Mutating a nanobody against PhnB

The target is the putative glyoxalase superfamily protein PhnB from Chitinophagaceae.

Target sequence: MQVPDNYLPIMPYLIVPGAYRFLDFVKDVFGATLQYSADRSPGILMHGELRIGPAVIMFADATDVYAPFPSSMFLYVDKVDEVFAKALVRPDVTLLQELDNRPYGRGGGFKDAFGNAWWVNSPV

Starting nanobody, numbered sequentially along the chain: QVQLQESGGGLVQAGGSLRLSCVASGRTHDDYVDVWFRQAPGKERKFVAAIGLVRTHYAESVKGRFTISRDNAKNTVHLQMNSLKPEDTAVYYCHSIDKLNVPSYWGKGTQVTVSS

A model of the two together, with the target as the first chain:
């Protein structure tokens, strides 16, 4: 099997209510870059791709056919303290687990405004 | 380059108050996340409080006792610490995250000592 360039064999696909607000969140908090986007109509995203290092998150606006539902993500990040601070000063972000040093690295978790859980870790 | 300088630390009795200040020179915009961290001797650095453009966030151990604020016209971040406990004894660090550019910045820290 040959996976096309810029993709991996598995990539999360998120359906969110307000995909452009989700785009802003992932860019701000995780330093993601926009790889591709296509609108269904003005302001309504049909398909988007955010890149974090070698990984891609695919996403789209919710529709009547595809209802949103929350996901749970685990991310390795370089500066977890900065990621955490940036997330928790945004509207509607809530704490799931305070940052602490653990045997496998410094980590914690928060829930974004779309209901997705993000478990972040800077490994030792 | 942004430079951070903390002040307002010192020795205080339990139940007392201190107000920490962090002056951030060299800023060219207002879109920063400013953070207070603290580190007790022999312990890991711990989050205390953060302030962004629209919201603040506090560690559970300081909610209701500490208040973060900032004055963007003076490039100053404050931490008002009330009802201090011996467990609050630490070096307090100001940290500034530039949301528009790459670098983040640390102050040198200010010592807070709470005696019983």
């Amino acid at each position: 099997m040959q996976v096309p360039d810029n993709y991996l064999p598995i990539m999360p696909y998120l359906i969110v209510p307000g995909a452009y607000r989700f785009l802003d969140f992932v860019k701000d908090v995780f330093g993601a870059t926009l790889q591709y986007s296509a609108d269904r109509s003005p302001g309504i995203l049909m398909h988007g791709e955010l890149r974090i290092g070698p990984a891609v998150i695919m996403f789209a606006d919710a529709t009547d056919v595809y209802a949103p539902f929350p996901s749970s993500m685990f991310l390795y990040v370089d500066k977890v303290d900065e990621v955490f601070a940036k997330a928790l000063v945004r509207p509607d972000v809530t704490l799931l687990q305070e940052l602490d040093n653990r045997p496998y690295g410094r980590g914690g978790g928060f829930k974004d405004a779309f209901g997705n859980a993000w478990w972040v870790n800077s490994p030792v | 380059q942004v430079q951070l300088q903390e002040s307002g630390g010192g020795l205080v009795q339990a139940g007392g108050s201190l107000r920490l200040s962090c002056v951030a020179s060299g800023r060219t915009h207002d879109d920063y996340v400013d953070v207070w961290f603290r580190q007790a001797p022999g312990k890991e650095r711990k989050f205390v409080a953060a302030i962004g453009l629209v919201r603040t966030h506090y560690a559970e151990s300081v909610k209701g006792r500490f208040t973060i604020s900032r004055d963007n016209a003076k490039n100053t971040v404050h931490l008002q610490m009330n009802s201090l406990k011996p467990e609050d004894t630490a070096v307090y660090y100001c940290h500034s995250i530039d949301k528009l550019n790459v670098p983040s910045y640390w102050g040198k820290g200010t010592q807070v000592t709470v005696s019983s």

Every structure and every effect on binding described here comes from computation rather than experiment.

1. Q: The starting nanobody is our template, and the first variant carries V54K and H57I in CDR2. Binder V54 rests against target P91, and binder H57 against target L88. True or false: the pair is predicted to cost binding. A: True, a great deal is lost. The variant cannot be placed reliably on the target. Lysine may suit the nonpolar proline ring poorly, or isoleucine may fit worse than a flat histidine ring. Neither mutation is kept.

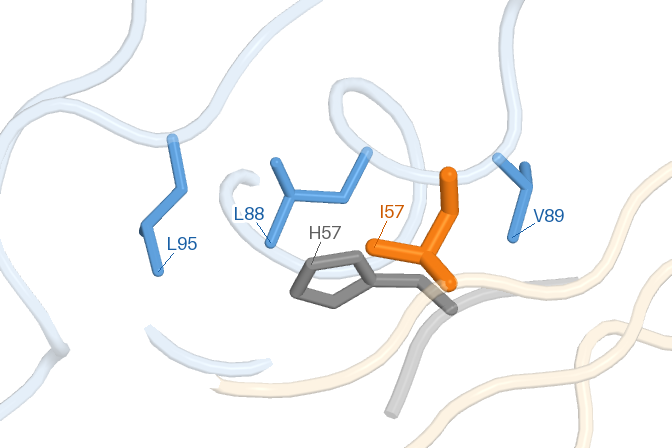
H57I beside target L88, V89 and L95, with the old side chain gray, the new one orange and target residues blue. Throughout, dashed lines are the polar contacts of just the one model drawn; the discussion ignores those that don't recur across predictions.

2. Q: A50G and G52F change two small CDR2 residues that only graze target V89. Briefly: these mutations and predicted binding? A: They impair it severely, and no convincing complex forms. Phenylalanine may need more room than exists beside V89, while a new glycine could loosen the start of the loop. The template stands.

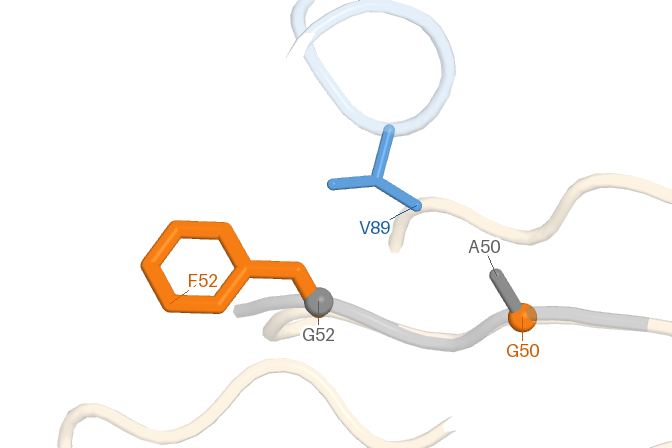
G52F and A50G near target V89, overlaid on the template's pose.

3. Q: S104R replaces a CDR3 serine that hydrogen-bonds to target E82. Is it a predicted upgrade? A: No, a large downgrade, with no dependable binding geometry. Arginine beside glutamate sounds attractive, but it is far longer than serine and probably overshoots this close partner. Nearby target lysines may also repel it. Serine stays.

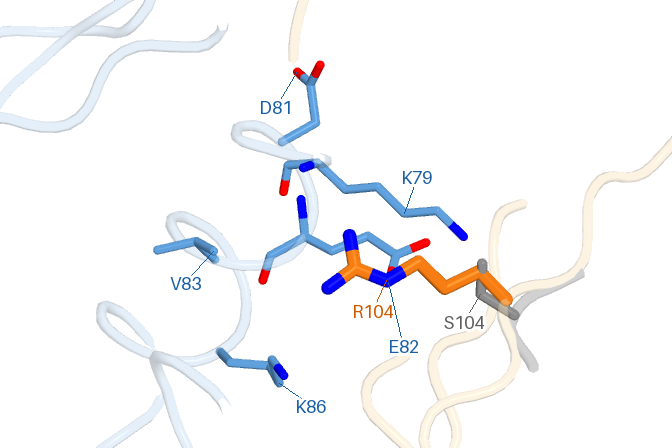
S104R overlaid on the template's pose, with target K79, D81, E82, V83 and K86.

4. Q: Consider R55K, V102Y and S104N. Binder R55 lies against target V89 and hydrogen-bonds to the backbone of R90 and V93. In CDR3, V102 has no steady partner and S104 bonds to target E82. Up, down or flat: where does predicted binding go? A: Down, and the variant is dropped. Its placement is uncertain. Lysine may be unable to bridge two backbone sites as arginine's broad head does, though any of the three mutations could be responsible.

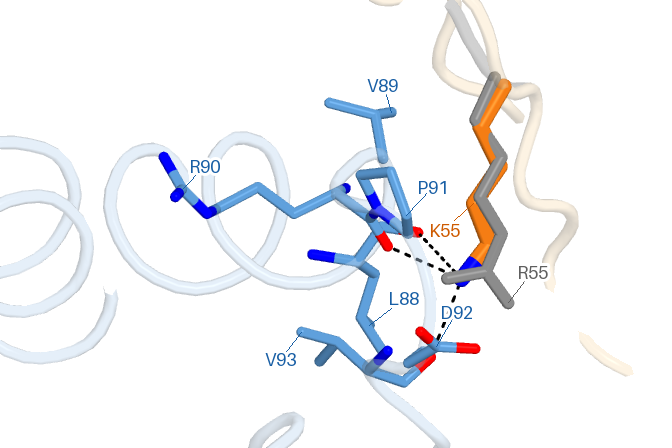
R55K with target L88, V89, R90, P91, D92 and V93.

5. Q: A50L, R55K and H57Y all fall in CDR2, where A50 brushes target V89, R55 holds V89 and the loop after it, and H57 meets target L88. What do they do to predicted affinity? A: They lower it, leaving no trustworthy contacts to inspect. Losing arginine's hydrogen bonds is again a suspect, but two larger side chains could also crowd the end of the target helix. None is retained.

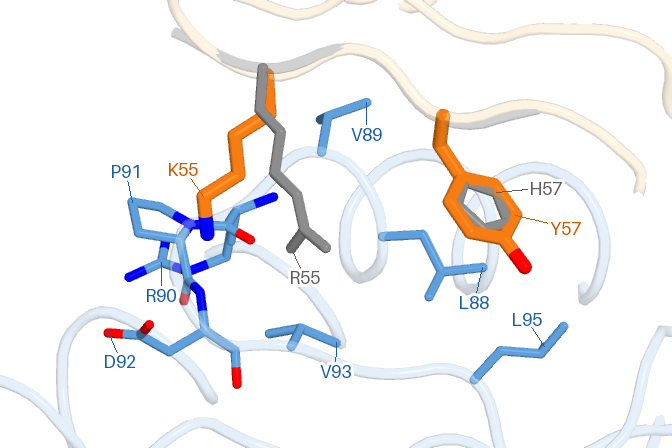
R55K and H57Y overlaid on the template's pose, with target L88 through V93 and L95.

6. Q: I51N alters a CDR2 residue at the edge of target V89, and I97P a CDR3 residue nestled against target E82 and K86. Plainly, do they help or harm modelled binding? A: They harm it badly, and the model finds no clear fit. Proline may distort CDR3 and give up packing along the carbon stems of those charged residues. Asparagine may weaken CDR2's nonpolar support. Both isoleucines remain.

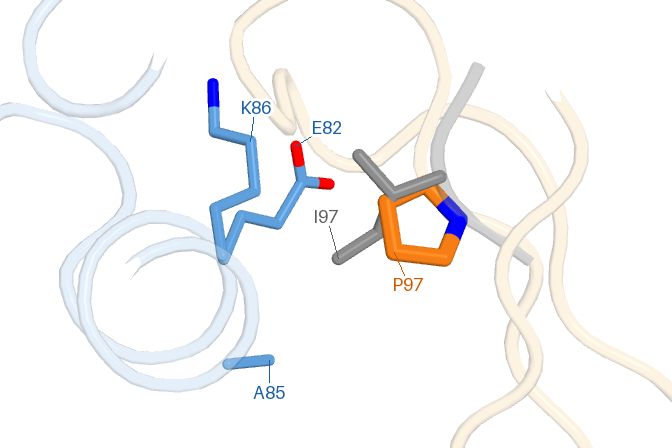
I97P overlaid on the template's pose, beside target E82, A85 and K86.

7. Q: G52T and S104T put threonine at the binder glycine skimming target V89 and at the serine bonded to target E82. True or false: predicted binding suffers. A: True, and heavily, so the template is unchanged. No reliable complex emerges. Threonine preserves serine's hydroxyl, but its methyl group could turn that hydroxyl away from E82. Alternatively, binder position 52 may have no space for a side chain.

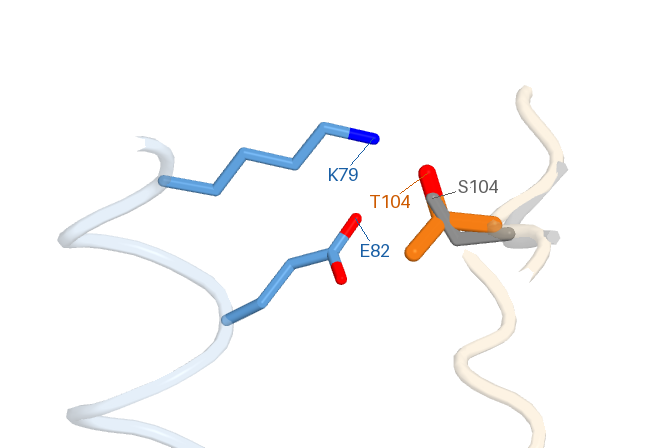
S104T overlaid on the template's pose, near target K79 and E82.

8. Q: Now take Y32F, K99D and S104N. Y32 in CDR1 has no steady target contact. In CDR3, K99 forms a salt bridge with target D28 but sits near positive R90, and S104 bonds to target E82. Briefly: this trio and predicted binding? A: It improves, and this variant becomes the template.

Binder N104 keeps the hydrogen bond to E82 and adds packing against it. Binder D99 gives up both the salt bridge and the repulsion, only grazing target K79 and K86, while F32 still has no partner. Elsewhere, binder D98 gains a backbone hydrogen bond to target K86, and binder L100 settles against target F30. Framework R45 loses its salt bridge to target D81, along with its closeness to positive R106. A better-seated CDR3 may explain the gain, but no single mutation earns the credit, and S104N also appears in the weaker variant 4.

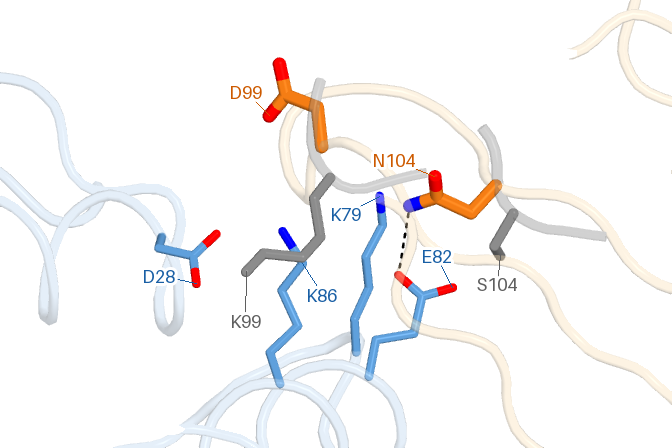
S104N and K99D with target D28, K79, E82 and K86.

9. Q: This variant combines V33T, G52A and P103R. V33 in CDR1 presses against target A85, K86 and V89, while binder G52 and P103 lightly touch target V89 and K79, respectively. Is it a predicted upgrade? A: No, a steep downgrade, without a credible docking. Threonine may bury a hydroxyl on a nonpolar patch, alanine may crowd V89, and arginine may repel K79. All three are discarded.

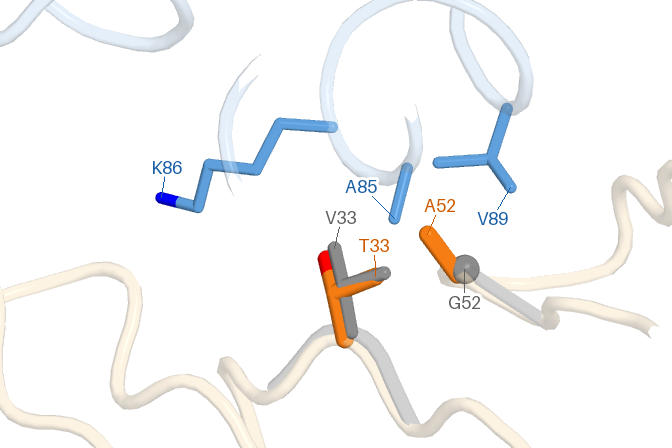
V33T and G52A overlaid on the template's pose, with target A85, K86 and V89.

10. Q: D99Y acts alone on the CDR3 aspartate that just reaches target K79 and K86. Is computed binding up, down or flat? A: Far down, with the binder's position unresolved. So light a contact hardly explains so large a loss. Perhaps a negative charge is useful near these lysines, or perhaps the loop cannot accommodate an aromatic ring. Aspartate stays.

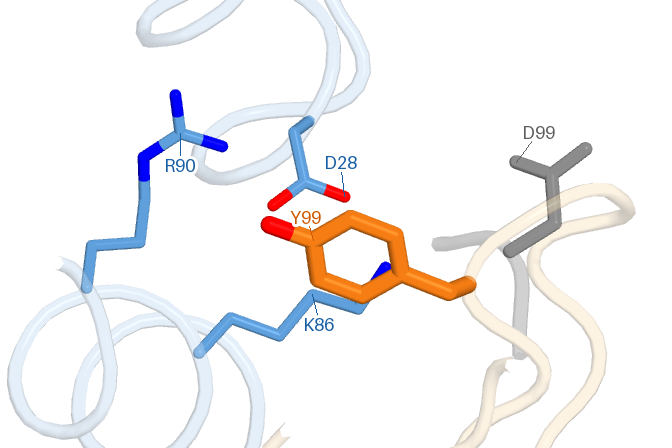
D99Y overlaid on the template's pose, among target D28, K86 and R90.

11. Q: G52H, I97V and V102A come together. Binder G52 skims target V89, I97 leans on target E82 and K86, and V102 now makes a backbone hydrogen bond to target K79. What happens to predicted affinity? A: It falls sharply, and no firm arrangement is found. Alanine can still make a backbone bond, so suspicion falls more on histidine's bulk or on packing lost when isoleucine is shortened. The template holds.

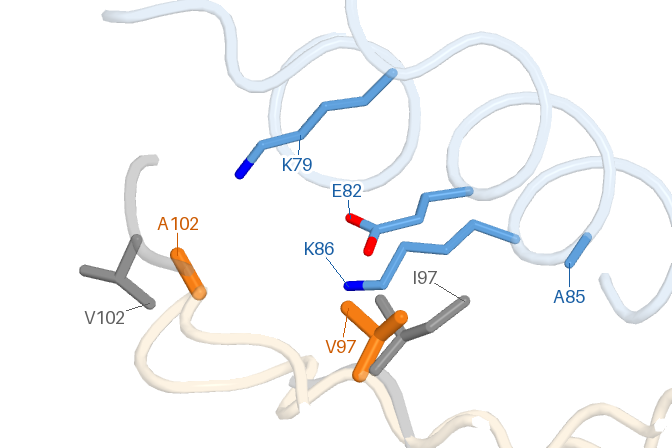
I97V and V102A overlaid on the template's pose, with target K79, E82, A85 and K86.

12. Q: L100V shortens a CDR3 leucine that contacts target F30, E82, V83 and K86 and makes a backbone hydrogen bond to K79. Does it help or harm predicted binding? A: It helps, and V100 enters the template. Valine keeps the K79 bond and the packing against E82 and K86, though F30 and V83 drop away in this model. Framework E44 gains a hydrogen bond to target N101, and framework E60 no longer lies near like-charged target E98. The compact side chain may let the whole binder sit more comfortably, even while touching less itself.

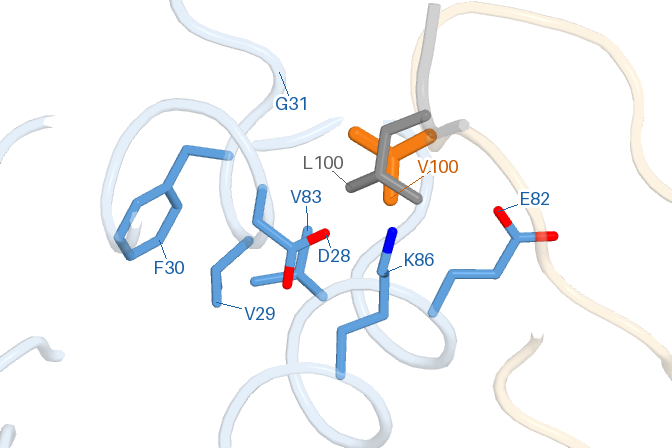
L100V with target D28, V29, F30, G31, E82, V83 and K86.

13. Q: R55G, I97L and P103R replace the binder's arginine on target V89, R90 and V93, its isoleucine on E82 and K86, and its proline grazing K79. True or false: binding is expected to weaken. A: True, greatly, and nothing carries forward. The complex is too uncertain to interpret. Glycine cannot supply arginine's side-chain hydrogen bonds, which is a plausible cause, though leucine's different branching and the loss of a rigid proline may contribute.

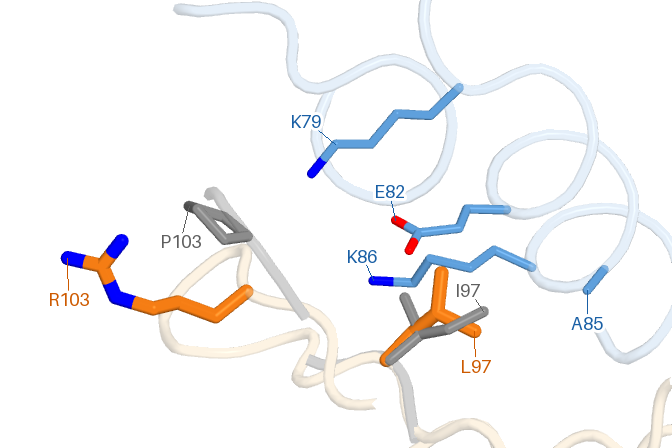
I97L and P103R overlaid on the template's pose, with target K79, E82, A85 and K86.

14. Q: N101E changes the binder's own N101, in CDR3, which sits against target G31 and hydrogen-bonds to its backbone. Briefly: the effect on modelled binding? A: It is strongly impaired, with no well-defined complex. Asparagine's amide can donate a hydrogen bond to a backbone carbonyl, whereas charged glutamate cannot. That probably matters here, so asparagine is kept.

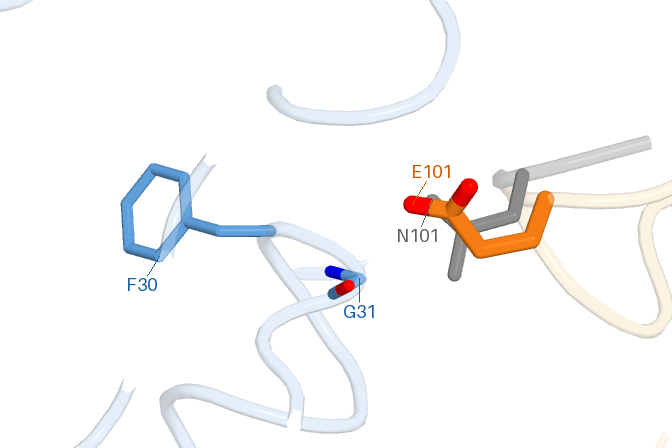
N101E beside target F30 and G31.

15. Q: G52L enlarges the binder glycine bordering target V89, and D98G strips the side chain from a CDR3 residue with a backbone hydrogen bond to target K86. Is this a computed upgrade? A: No, a major downgrade, and it is set aside without a reliable placement. Glycine could still make the backbone bond but may leave CDR3 too flexible. Crowding at position 52 would also fit every replacement seen there so far.

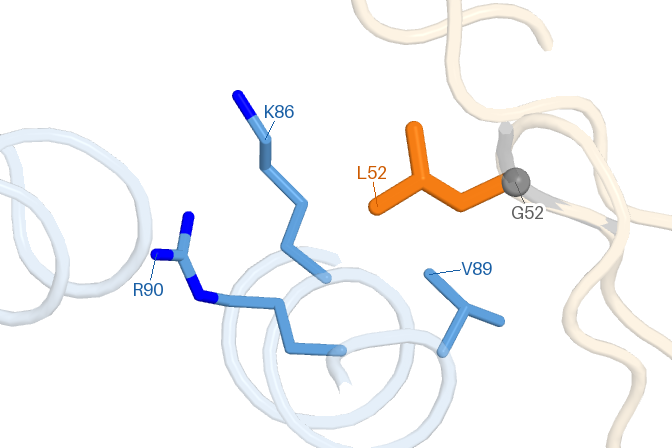
G52L overlaid on the template's pose, near target K86, V89 and R90.

16. Q: I51Q is a lone mutation at the CDR2 isoleucine that scarcely meets target V89. Up, down or flat for predicted binding? A: Down by a wide margin, with no clear bound position, so I51 stays. Its target contact does not explain this. Isoleucine here commonly faces the nanobody's core, so a polar replacement may unsettle CDR2, which would fit the I51N variant too.

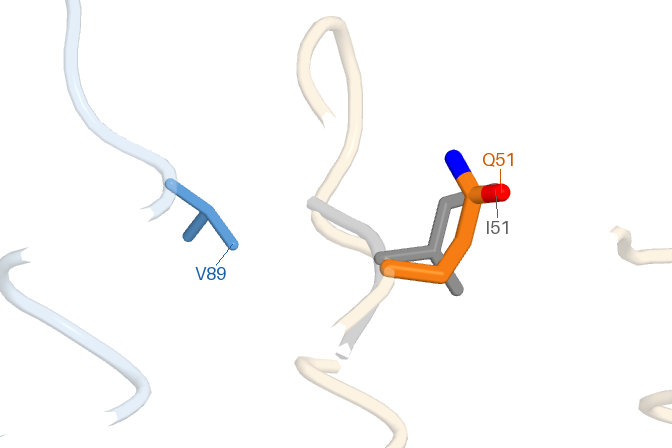
I51Q near target V89.

17. Q: V54M lengthens the CDR2 residue resting on target P91. What does it do to predicted affinity? A: Nothing meaningful; it holds steady, and the template keeps valine. Methionine lies against P91 as valine does. This contact seems to accept nonpolar side chains of different shapes without rewarding extra length.

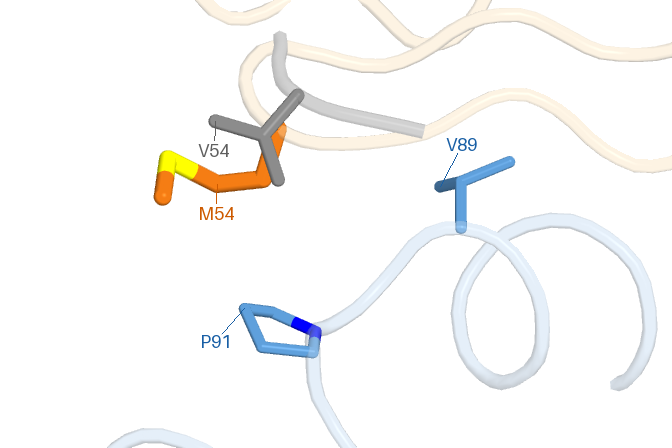
V54M with target V89 and P91.

18. Q: R55K and I97T alter the binder arginine that engages target V89, R90 and V93 and the isoleucine lying across target E82 and K86. Plainly, is binding expected to be helped or harmed? A: Harmed, severely, and neither mutation is adopted. No dependable structure shows why. Lysine preserves charge and threonine preserves branching, but these sites may depend instead on arginine's hydrogen-bond geometry and isoleucine's nonpolar bulk.

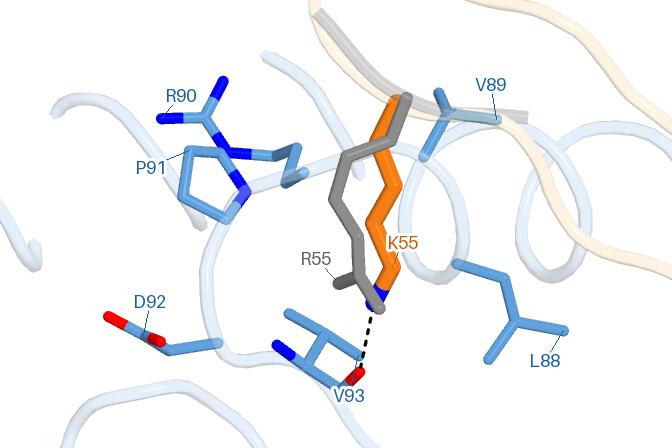
R55K beside target residues L88 through V93.

19. Q: L53R changes a CDR2 leucine with no steady target contact, and V102Y a CDR3 valine whose backbone bonds to target K79. True or false: the pair costs predicted binding. A: False; it gains, and both mutations join the template. Binder R53 finds no steady partner, Y102 keeps the same backbone bond, and framework E60 again approaches like-charged target E98. These contacts do not explain the improvement, and neither mutation can be credited alone.

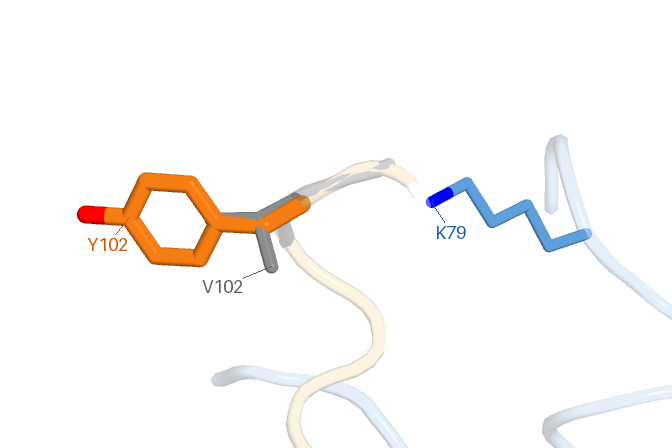
V102Y beside target K79.

The best design overall is variant 19, carrying Y32F, L53R, K99D, L100V, V102Y and S104N. It is predicted to bind far better than the start, with moderate confidence in its modelled interface.

Final sequence: QVQLQESGGGLVQAGGSLRLSCVASGRTHDDFVDVWFRQAPGKERKFVAAIGRVRTHYAESVKGRFTISRDNAKNTVHLQMNSLKPEDTAVYYCHSIDDVNYPNYWGKGTQVTVSS

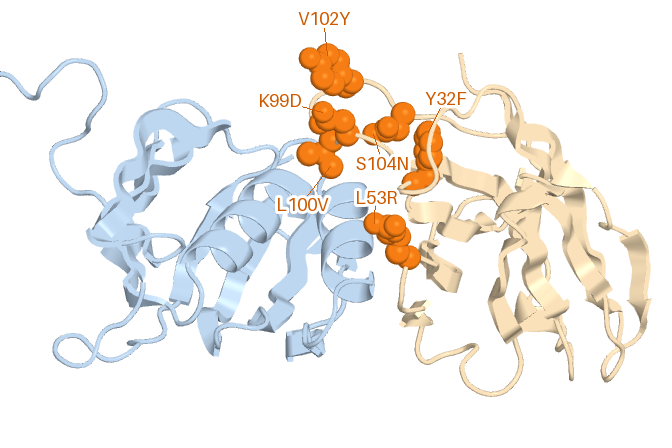
The whole final complex, with the target pale blue, the binder pale orange and side chains that differ from the start as orange spheres.

What does this target want from a binder? The predictions favor covering its helix from D81 to V89 and the neighboring loops. On the binder, that means nonpolar V33, F37 and I97 against the helix, H57 on target L88, and valine or methionine at 54 on target P91. Valine is favored over leucine at 100, where it touches target F30 and E82 in the final model.

Around this packing, the favored design places hydrogen bonds: binder H95 and N104 to target E82, binder R55 and N101 to the target's loop backbones, and framework E44 to target N101. The CDR3 backbone adds bonds to target K79 and K86.

The predictions argue most directly against the binder mutations I51Q, D99Y, N101E and S104R, each tried alone. They also favor keeping G52, R55 and I97, since even conservative replacements appear only in poorer variants, although always alongside other mutations.